The starting design was an antibody Fv set against a helix-loop-helix stretch of a plasmid stabilization system protein from Verrucomicrobiota. All complexes were modeled, so structures and binding outcomes alike are predictions rather than measurements. Numbering runs sequentially along each chain, not by an antibody convention.

Target: MKPIGVHAEAMEELADAMAFYESRAAGLGIDLQEKVDAAFARIQQSPEAWPPHKRGRFRKFFVERFPYVVFYLELPESILIVAIAHASRRPDYWTRRRVAE

Starting design: VH: EVQLQESGPSLVKPSQTLSLTCSVTGDSVTSLGWSWIRKFPGNKLEYMGYINIDGSTGYHPSLKSRISITRDTSKNQYYLQLNSVTTEDTATYYCASGYGDVWGAGTTVTVSS VL: DIVLTQSPATLSVTPGDSVSLSCRASQSVKYFLHWYQQKSHESPRLLIKYESVRVSGIPSRFSGSGSGTDFTLSINSVETEDFGMYFCQQSYSKIATFGGGTKLEIK

Folding the sequences together gives this model.
Amino acid sequence: MKPIGVHAEAMEELADAMAFYESRAAGLGIDLQEKVDAAFARIQQSPEAWPPHKRGRFRKFFVERFPYVVFYLELPESILIVAIAHASRRPDYWTRRRVAE
Amino acid sequence: EVQLQESGPSLVKPSQTLSLTCSVTGDSVTSLGWSWIRKFPGNKLEYMGYINIDGSTGYHPSLKSRISITRDTSKNQYYLQLNSVTTEDTATYYCASGYGDVWGAGTTVTVSS
Amino acid sequence: DIVLTQSPATLSVTPGDSVSLSCRASQSVKYFLHWYQQKSHESPRLLIKYESVRVSGIPSRFSGSGSGTDFTLSINSVETEDFGMYFCQQSYSKIATFGGGTKLEIK
């Protein structure tokens, strides 16, 4: 299985989301992180199995129970998580991120 | 912006109940989870417990039998009660949002005869 | 209990030096590691959340890194305003715990 890499800006999005949920109730940030980890594991196991995002090379995975979408790209030696986007954000705000990271 | 201010006694006798108030401005006390954190002489920090937006609470296991955190929506305040205090409860007490995003100024409480 | 061990206990430096502060957890806390600064007569201030994410308004000379159990706060080119106490905190459990602190002092 290819290793998962997480874009720095996707990591910031995850941290902000965890902080938001934790500010509402202790442990909700942990619950979010567990569902995101589960999403990463499923992407890693079958990176081709999930819906494509529009006509490009990106695919998407909807996080269970939380309004977040994981956008990723399968590279020759790795899988890059490019965004962890709240469903209400402007579409495609993340598409200009550098992929080689 | 959210601001927090602790108030309460600076001196409490052993075996009494320590009662502290945190006054919240800039947001509703029901919009966020809140916590109480204390700093002992010698700079050791302890996370005492929390109250979530739905009113549910959680407490440090060593304090669980004698601590209570509550809130009053009409006054926009939340509270710490610590029963049966000893000199080992002498500390600076802080109210804070969540795990420690925003902190009050702190209030020093001495437990002494 | 998740125990956080900070080292060194005291770090004496000249302004302009670059330093690293260590926090080690007794078990993995994943990304749930935060760094606070507390200057004399002030409340703690959150610097870095979730291992590596700088809080808005914190100078870029502060950065964090880690590996689930071993965490580092780095200060590139210490300024005179940076002296004080630094604490790590884990929030991987509902009842958070703090490290014992590192005192950053001049000289």

The heavy chain gripped the end of one target helix and the following loop, hydrogen bonding to the backbone of Ser23, Arg24 and Ala26. The light chain covered the helical surfaces, with Tyr50 and Phe32 meeting at target Met18. On either side, light Lys49 and Lys30 formed salt bridges with target Asp16 and Asp37.

In round 1, light Y50I with light K94M seemed to diminish predicted affinity sharply. Tyr50, in CDR-L2, had lain against target Ala15, Met18 and Ala19, and Lys94, in CDR-L3, against Ala26 and Gly27. The variant had no reliable placement on the target. Isoleucine may have covered the helix less well than a ring, but the two effects could not be separated.

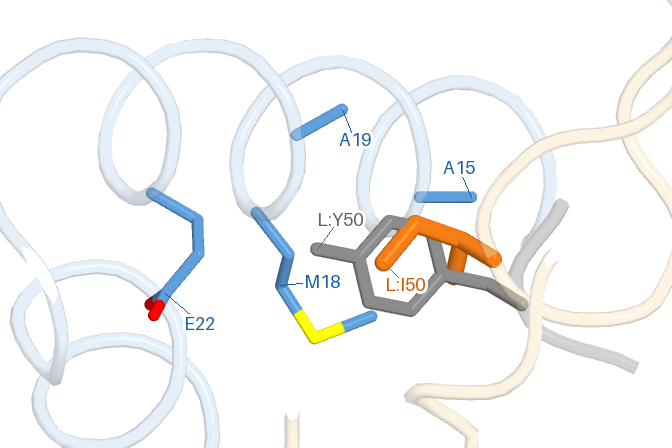
Light Y50I beside target Ala15, Met18, Ala19 and Glu22, with the old side chain gray, the new one orange and target residues blue. Dashes in these pictures mark polar contacts in a single prediction; the description keeps to bonds found in a majority of the models.

Round 2 considered heavy Y50V, which tended to worsen modeled binding. This CDR-H2 tyrosine had rested on target Ala26, which the shorter valine only grazed. Light Tyr31 also lost target Met11, and light Lys94 lost Ala26 and Gly27, suggesting that the ring helped seat both chains.

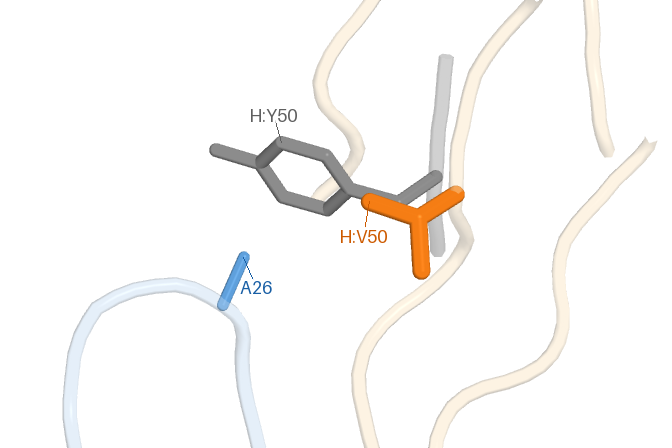
Heavy Y50V beside target Ala26.

If light K49R and light Y50A were made together, as in round 3, the binder was expected to bind far worse. No dependable pose emerged. Arginine could in principle have kept the salt bridge from framework position 49 to target Asp16, whereas alanine removed the ring covering Ala15, Met18 and Ala19. That loss was the likelier cause, though it was not isolated.

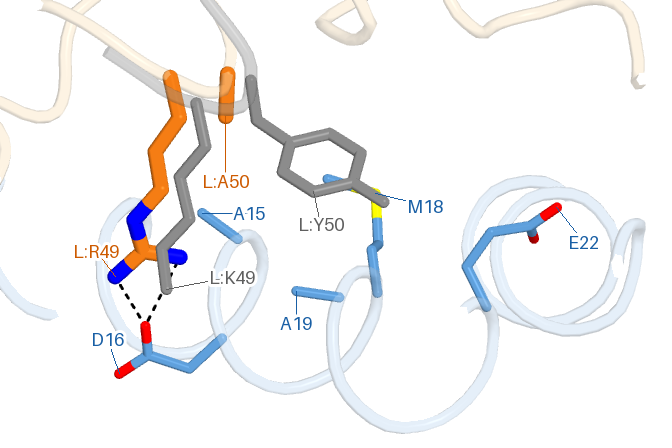
Light Y50A and K49R near target Ala15, Asp16, Met18 and Ala19.

In the presence of light Y50R alone, in round 4, predicted binding appeared greatly diminished, and the complex could not be modeled with confidence. Arginine is long but flexible and charged, probably a poor replacement for a flat ring on a nonpolar patch of alanines and methionine.

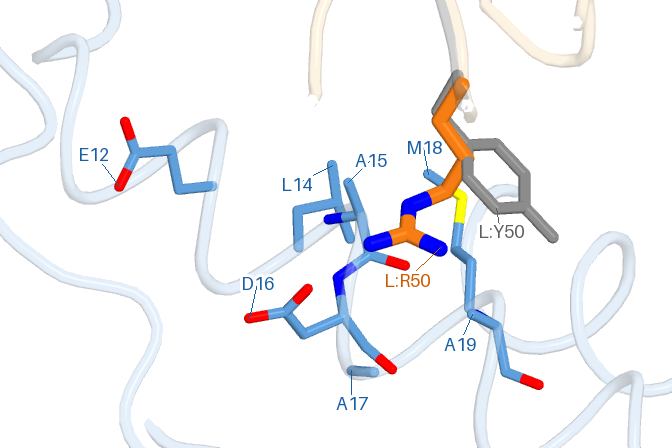
Light Y50R laid onto the earlier design's pose, near target Ala15, Met18 and Ala19.

The light Y50L variant of round 5 was predicted to be much less able to bind, again without a settled pose. Leucine preserved nonpolar character, so hydrophobicity alone was apparently insufficient. The patch seemed to need tyrosine's breadth, or perhaps its hydroxyl.

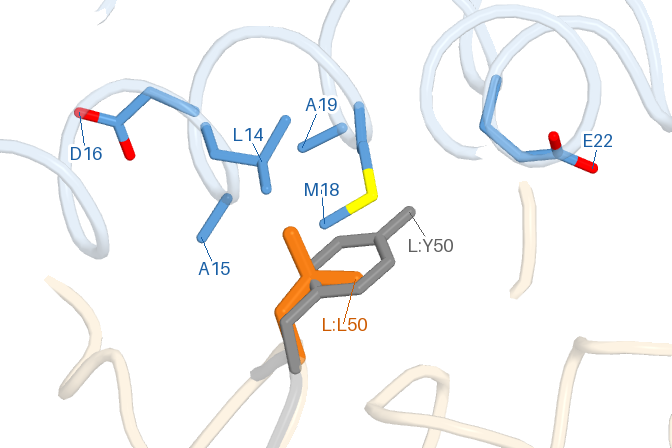
Light Y50L overlaid on the earlier design's pose, near target Ala15, Met18 and Ala19.

When light K30Y and light F32M were introduced into CDR-L1 in round 6, the computed complex was far weaker and its arrangement uncertain. Tyrosine could not replace the charge of Lys30 opposite target Asp37. Methionine put a flexible chain where Phe32 had fitted among Met18, Gly29, Ile30 and Gln33. Either loss might have been responsible.

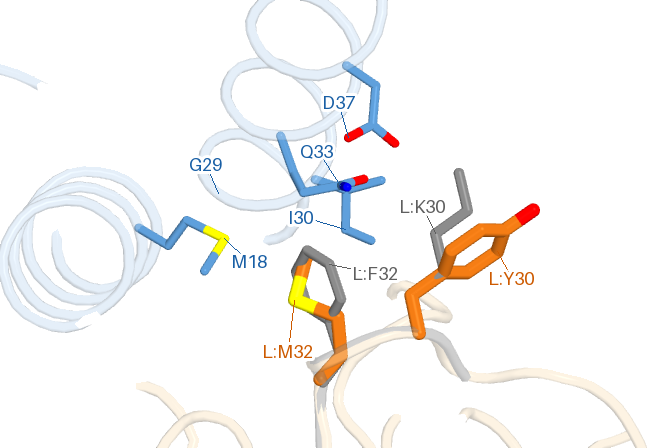
Light F32M and K30Y placed on the earlier design's pose, near target Met18, Ile30, Gln33 and Asp37.

In round 7, heavy N52E with light Y31Q seemed to reduce predicted affinity severely. Asn52, in CDR-H2, had touched target Ala25 and hydrogen bonded to the Ala26 backbone, while Tyr31, in CDR-L1, had touched Met11. No trustworthy pose remained. Glutamate is longer than asparagine and lacks its donor group, and glutamine offers less nonpolar surface than tyrosine, so both were plausible causes.

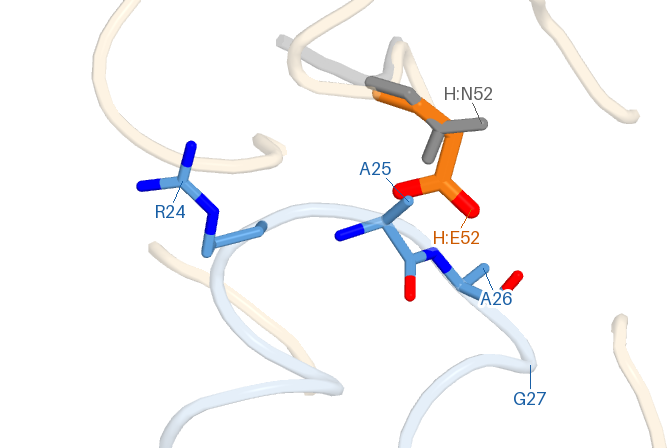
Heavy N52E laid onto the earlier design's pose, near target Arg24, Ala25, Ala26 and Gly27.

Round 8 considered heavy L32Q, which left modeled binding about the same. In CDR-H1, leucine had only brushed target Ser23, and glutamine sat more closely against it. Light Tyr50 also gained a hydrogen bond to the target Ala19 backbone. These additions brought no clear advantage, and the starting design remained the incumbent.

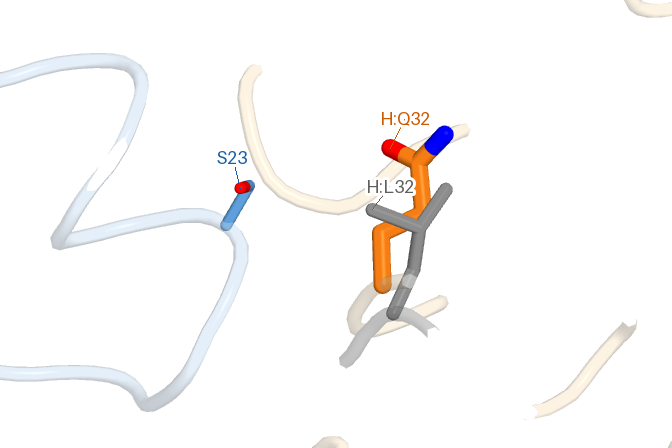
Heavy L32Q beside target Ser23.

With heavy G33D and light S91D, in round 9, the binder was expected to bind much worse and could not be placed reliably. Gly33, in CDR-H1, had made a backbone-to-backbone hydrogen bond with target Ser23, while Ser91, in CDR-L3, had scarcely reached Ile30. A side chain at heavy 33 may have obstructed that close approach, and either aspartate may have been repelled by target Glu22.

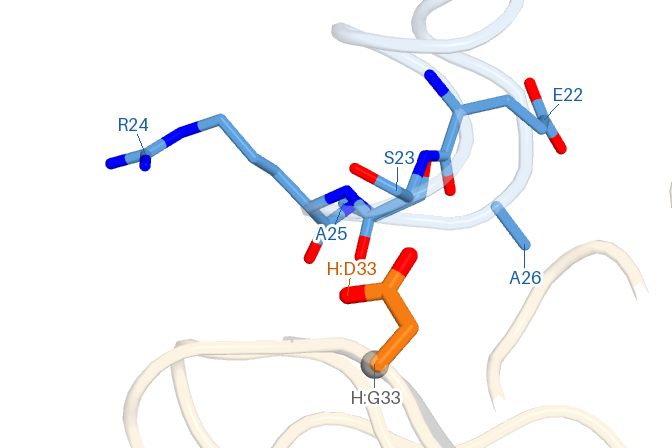
Heavy G33D overlaid on the earlier design's pose, near target Glu22, Ser23 and Arg24.

In the presence of heavy N52S, in round 10, predicted binding appeared strongly diminished, with no well-defined pose. Serine can hydrogen bond but was perhaps too short to reach the target Ala26 backbone while covering Ala25. Together with the glutamate variant, this suggested a need for asparagine's particular length and amide group.

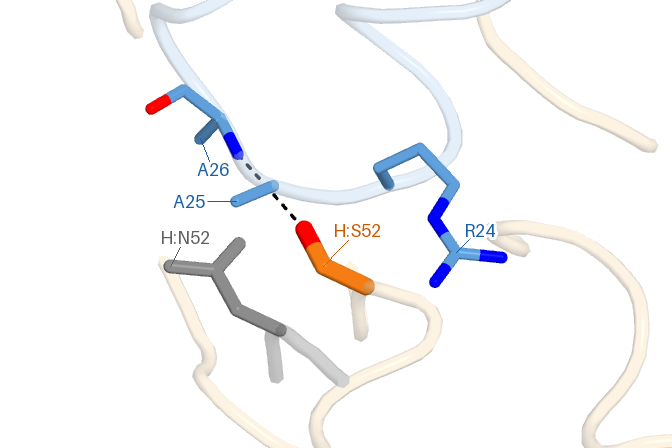
Heavy N52S beside target Arg24, Ala25 and Ala26.

The light Y31I variant of round 11 was predicted to be better able to bind and became the incumbent. Tyrosine had contacted target Met11, whereas isoleucine settled against Met18, joining light Phe32 and Tyr50. Light Lys49 gained contact with target Ala15, and light Lys94 lost Gly27. The compact, branched side chain probably completed the nonpolar cluster around Met18.

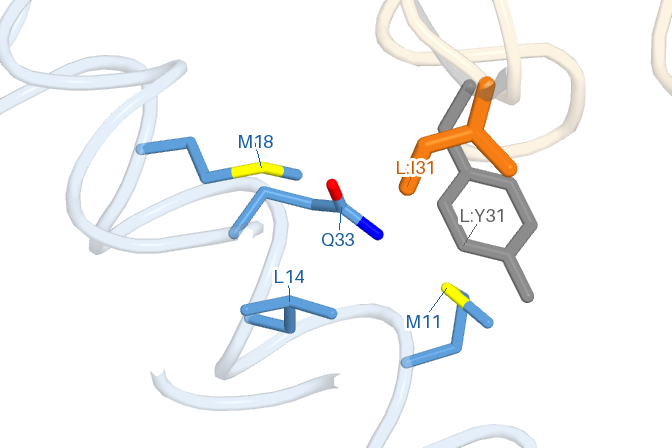
Light Y31I among target Met11, Leu14, Met18 and Gln33.

When light V53T was added to this incumbent in round 12, the computed complex was weaker. The CDR-L2 valine had touched target Met11, Glu12 and Ala15, but threonine did not retain Met11. Light Lys49 lost target Ala15, although heavy Leu32 gained Ser23. Exchanging a methyl for a hydroxyl may have been costly where the side chain met methionine.

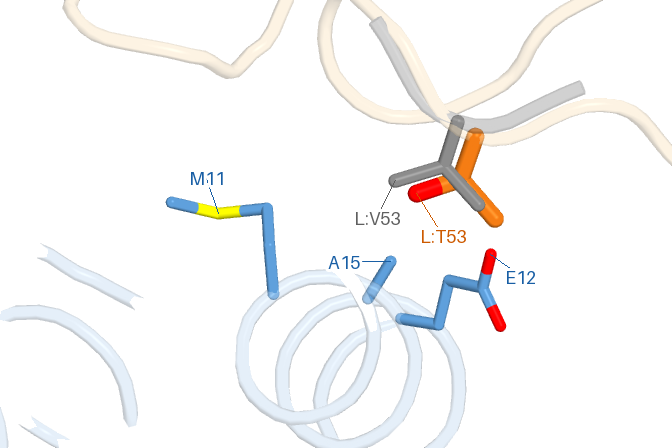
Light V53T beside target Met11, Glu12 and Ala15.

In round 13, light Y50V seemed to lower predicted affinity steeply, leaving no credible pose. Valine was presumably too small to span target Ala15, Met18 and Ala19. The need for the ring thus appeared to persist with light Ile31 in place.

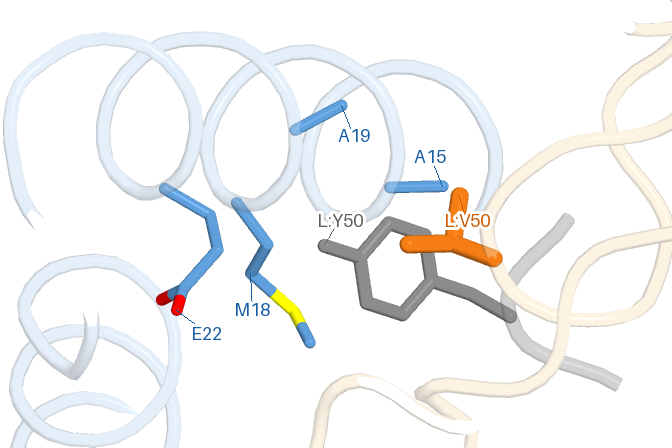
Light Y50V beside target Ala15, Met18, Ala19 and Glu22.

Round 14 considered light S93K with light A96K, both in CDR-L3, which tended to improve modeled binding. Ala96 had made no consistent contact, but Lys96 formed a salt bridge with target Glu22. Lys93, like the serine before it, only skimmed Ile30. Elsewhere, light Lys30 gained a hydrogen bond to target Gln33, heavy Leu32 closed on Ser23, and light Tyr92 lost Ile30. The new charge pair was a plausible explanation, but neither substitution was tested alone. Both were carried into the new incumbent.

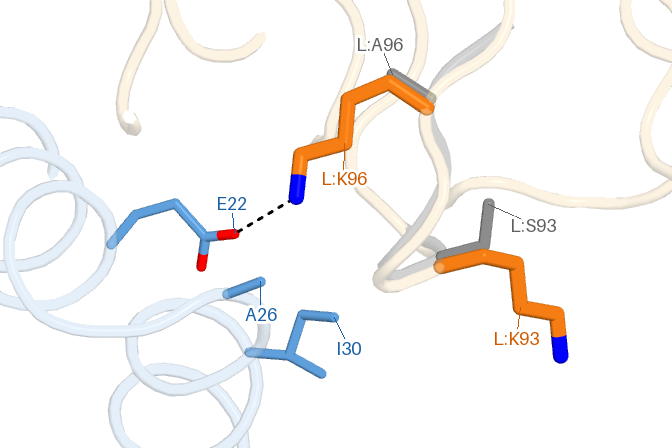
Light A96K and S93K near target Glu22, Ala26 and Ile30.

If light V53T was made on this background, as in round 15, the binder was expected to bind about equally well. Both valine and threonine touched target Glu12 and Ala15. Here valine had no Met11 contact to lose, which may explain the difference from round 12. The incumbent kept valine.

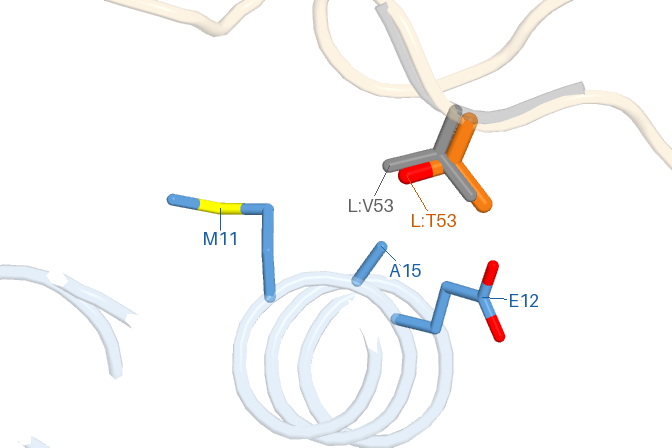
Light V53T near target Met11, Glu12 and Ala15.

In the presence of light F32W, in round 16, predicted binding appeared greatly diminished. Tryptophan kept the contacts with target Met18, Gly29, Ile30 and Gln33 and added a hydrogen bond to Gln33, while light Lys30 lost its own bond to that residue. This exchange hardly explained so large a decline, though the bigger ring may have strained the fit.

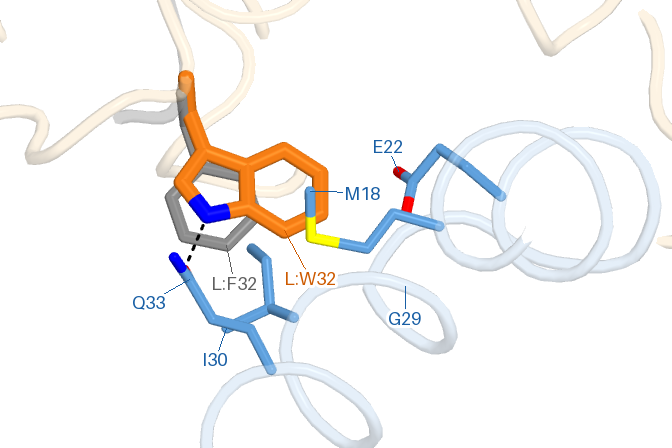
Light F32W among target Met18, Gly29, Ile30 and Gln33.

The best design was the round 14 incumbent, carrying light Y31I, S93K and A96K. Its interface was modeled with confidence, and it was predicted to bind far better than the starting design.

Final design: VH: EVQLQESGPSLVKPSQTLSLTCSVTGDSVTSLGWSWIRKFPGNKLEYMGYINIDGSTGYHPSLKSRISITRDTSKNQYYLQLNSVTTEDTATYYCASGYGDVWGAGTTVTVSS VL: DIVLTQSPATLSVTPGDSVSLSCRASQSVKIFLHWYQQKSHESPRLLIKYESVRVSGIPSRFSGSGSGTDFTLSINSVETEDFGMYFCQQSYKKIKTFGGGTKLEIK

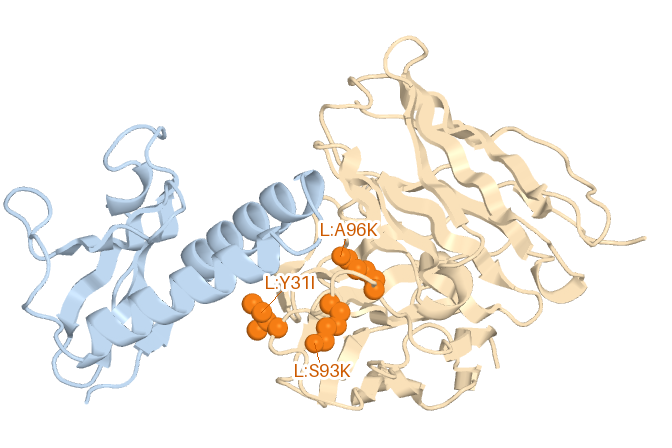
The whole final complex, with the target pale blue, the binder pale orange and side chains that differ from the start as orange spheres.

Overall, the predictions favored a closely fitted nonpolar cluster around target Met18, made of tyrosine at light 50, phenylalanine at light 32 and isoleucine at light 31. Around it, they favored designs with light Lys49, Lys96 and Lys30 facing target Asp16, Glu22 and Asp37, although none of these charges was tested in isolation. At the target loop, they favored heavy Asn52 for the backbone hydrogen bond and heavy Tyr50 against Ala26, with heavy Gly33 and Ile53 retaining their backbone pairing to Ser23 and Arg24. Heavy 32 tolerated glutamine, while valine was the safer choice at light 53. The predictions argued against aliphatic or charged replacements at light 50, a larger ring at light 32, shorter side chains at heavy 50 and 52 and, on evidence from paired substitutions only, new acidic residues at the interface.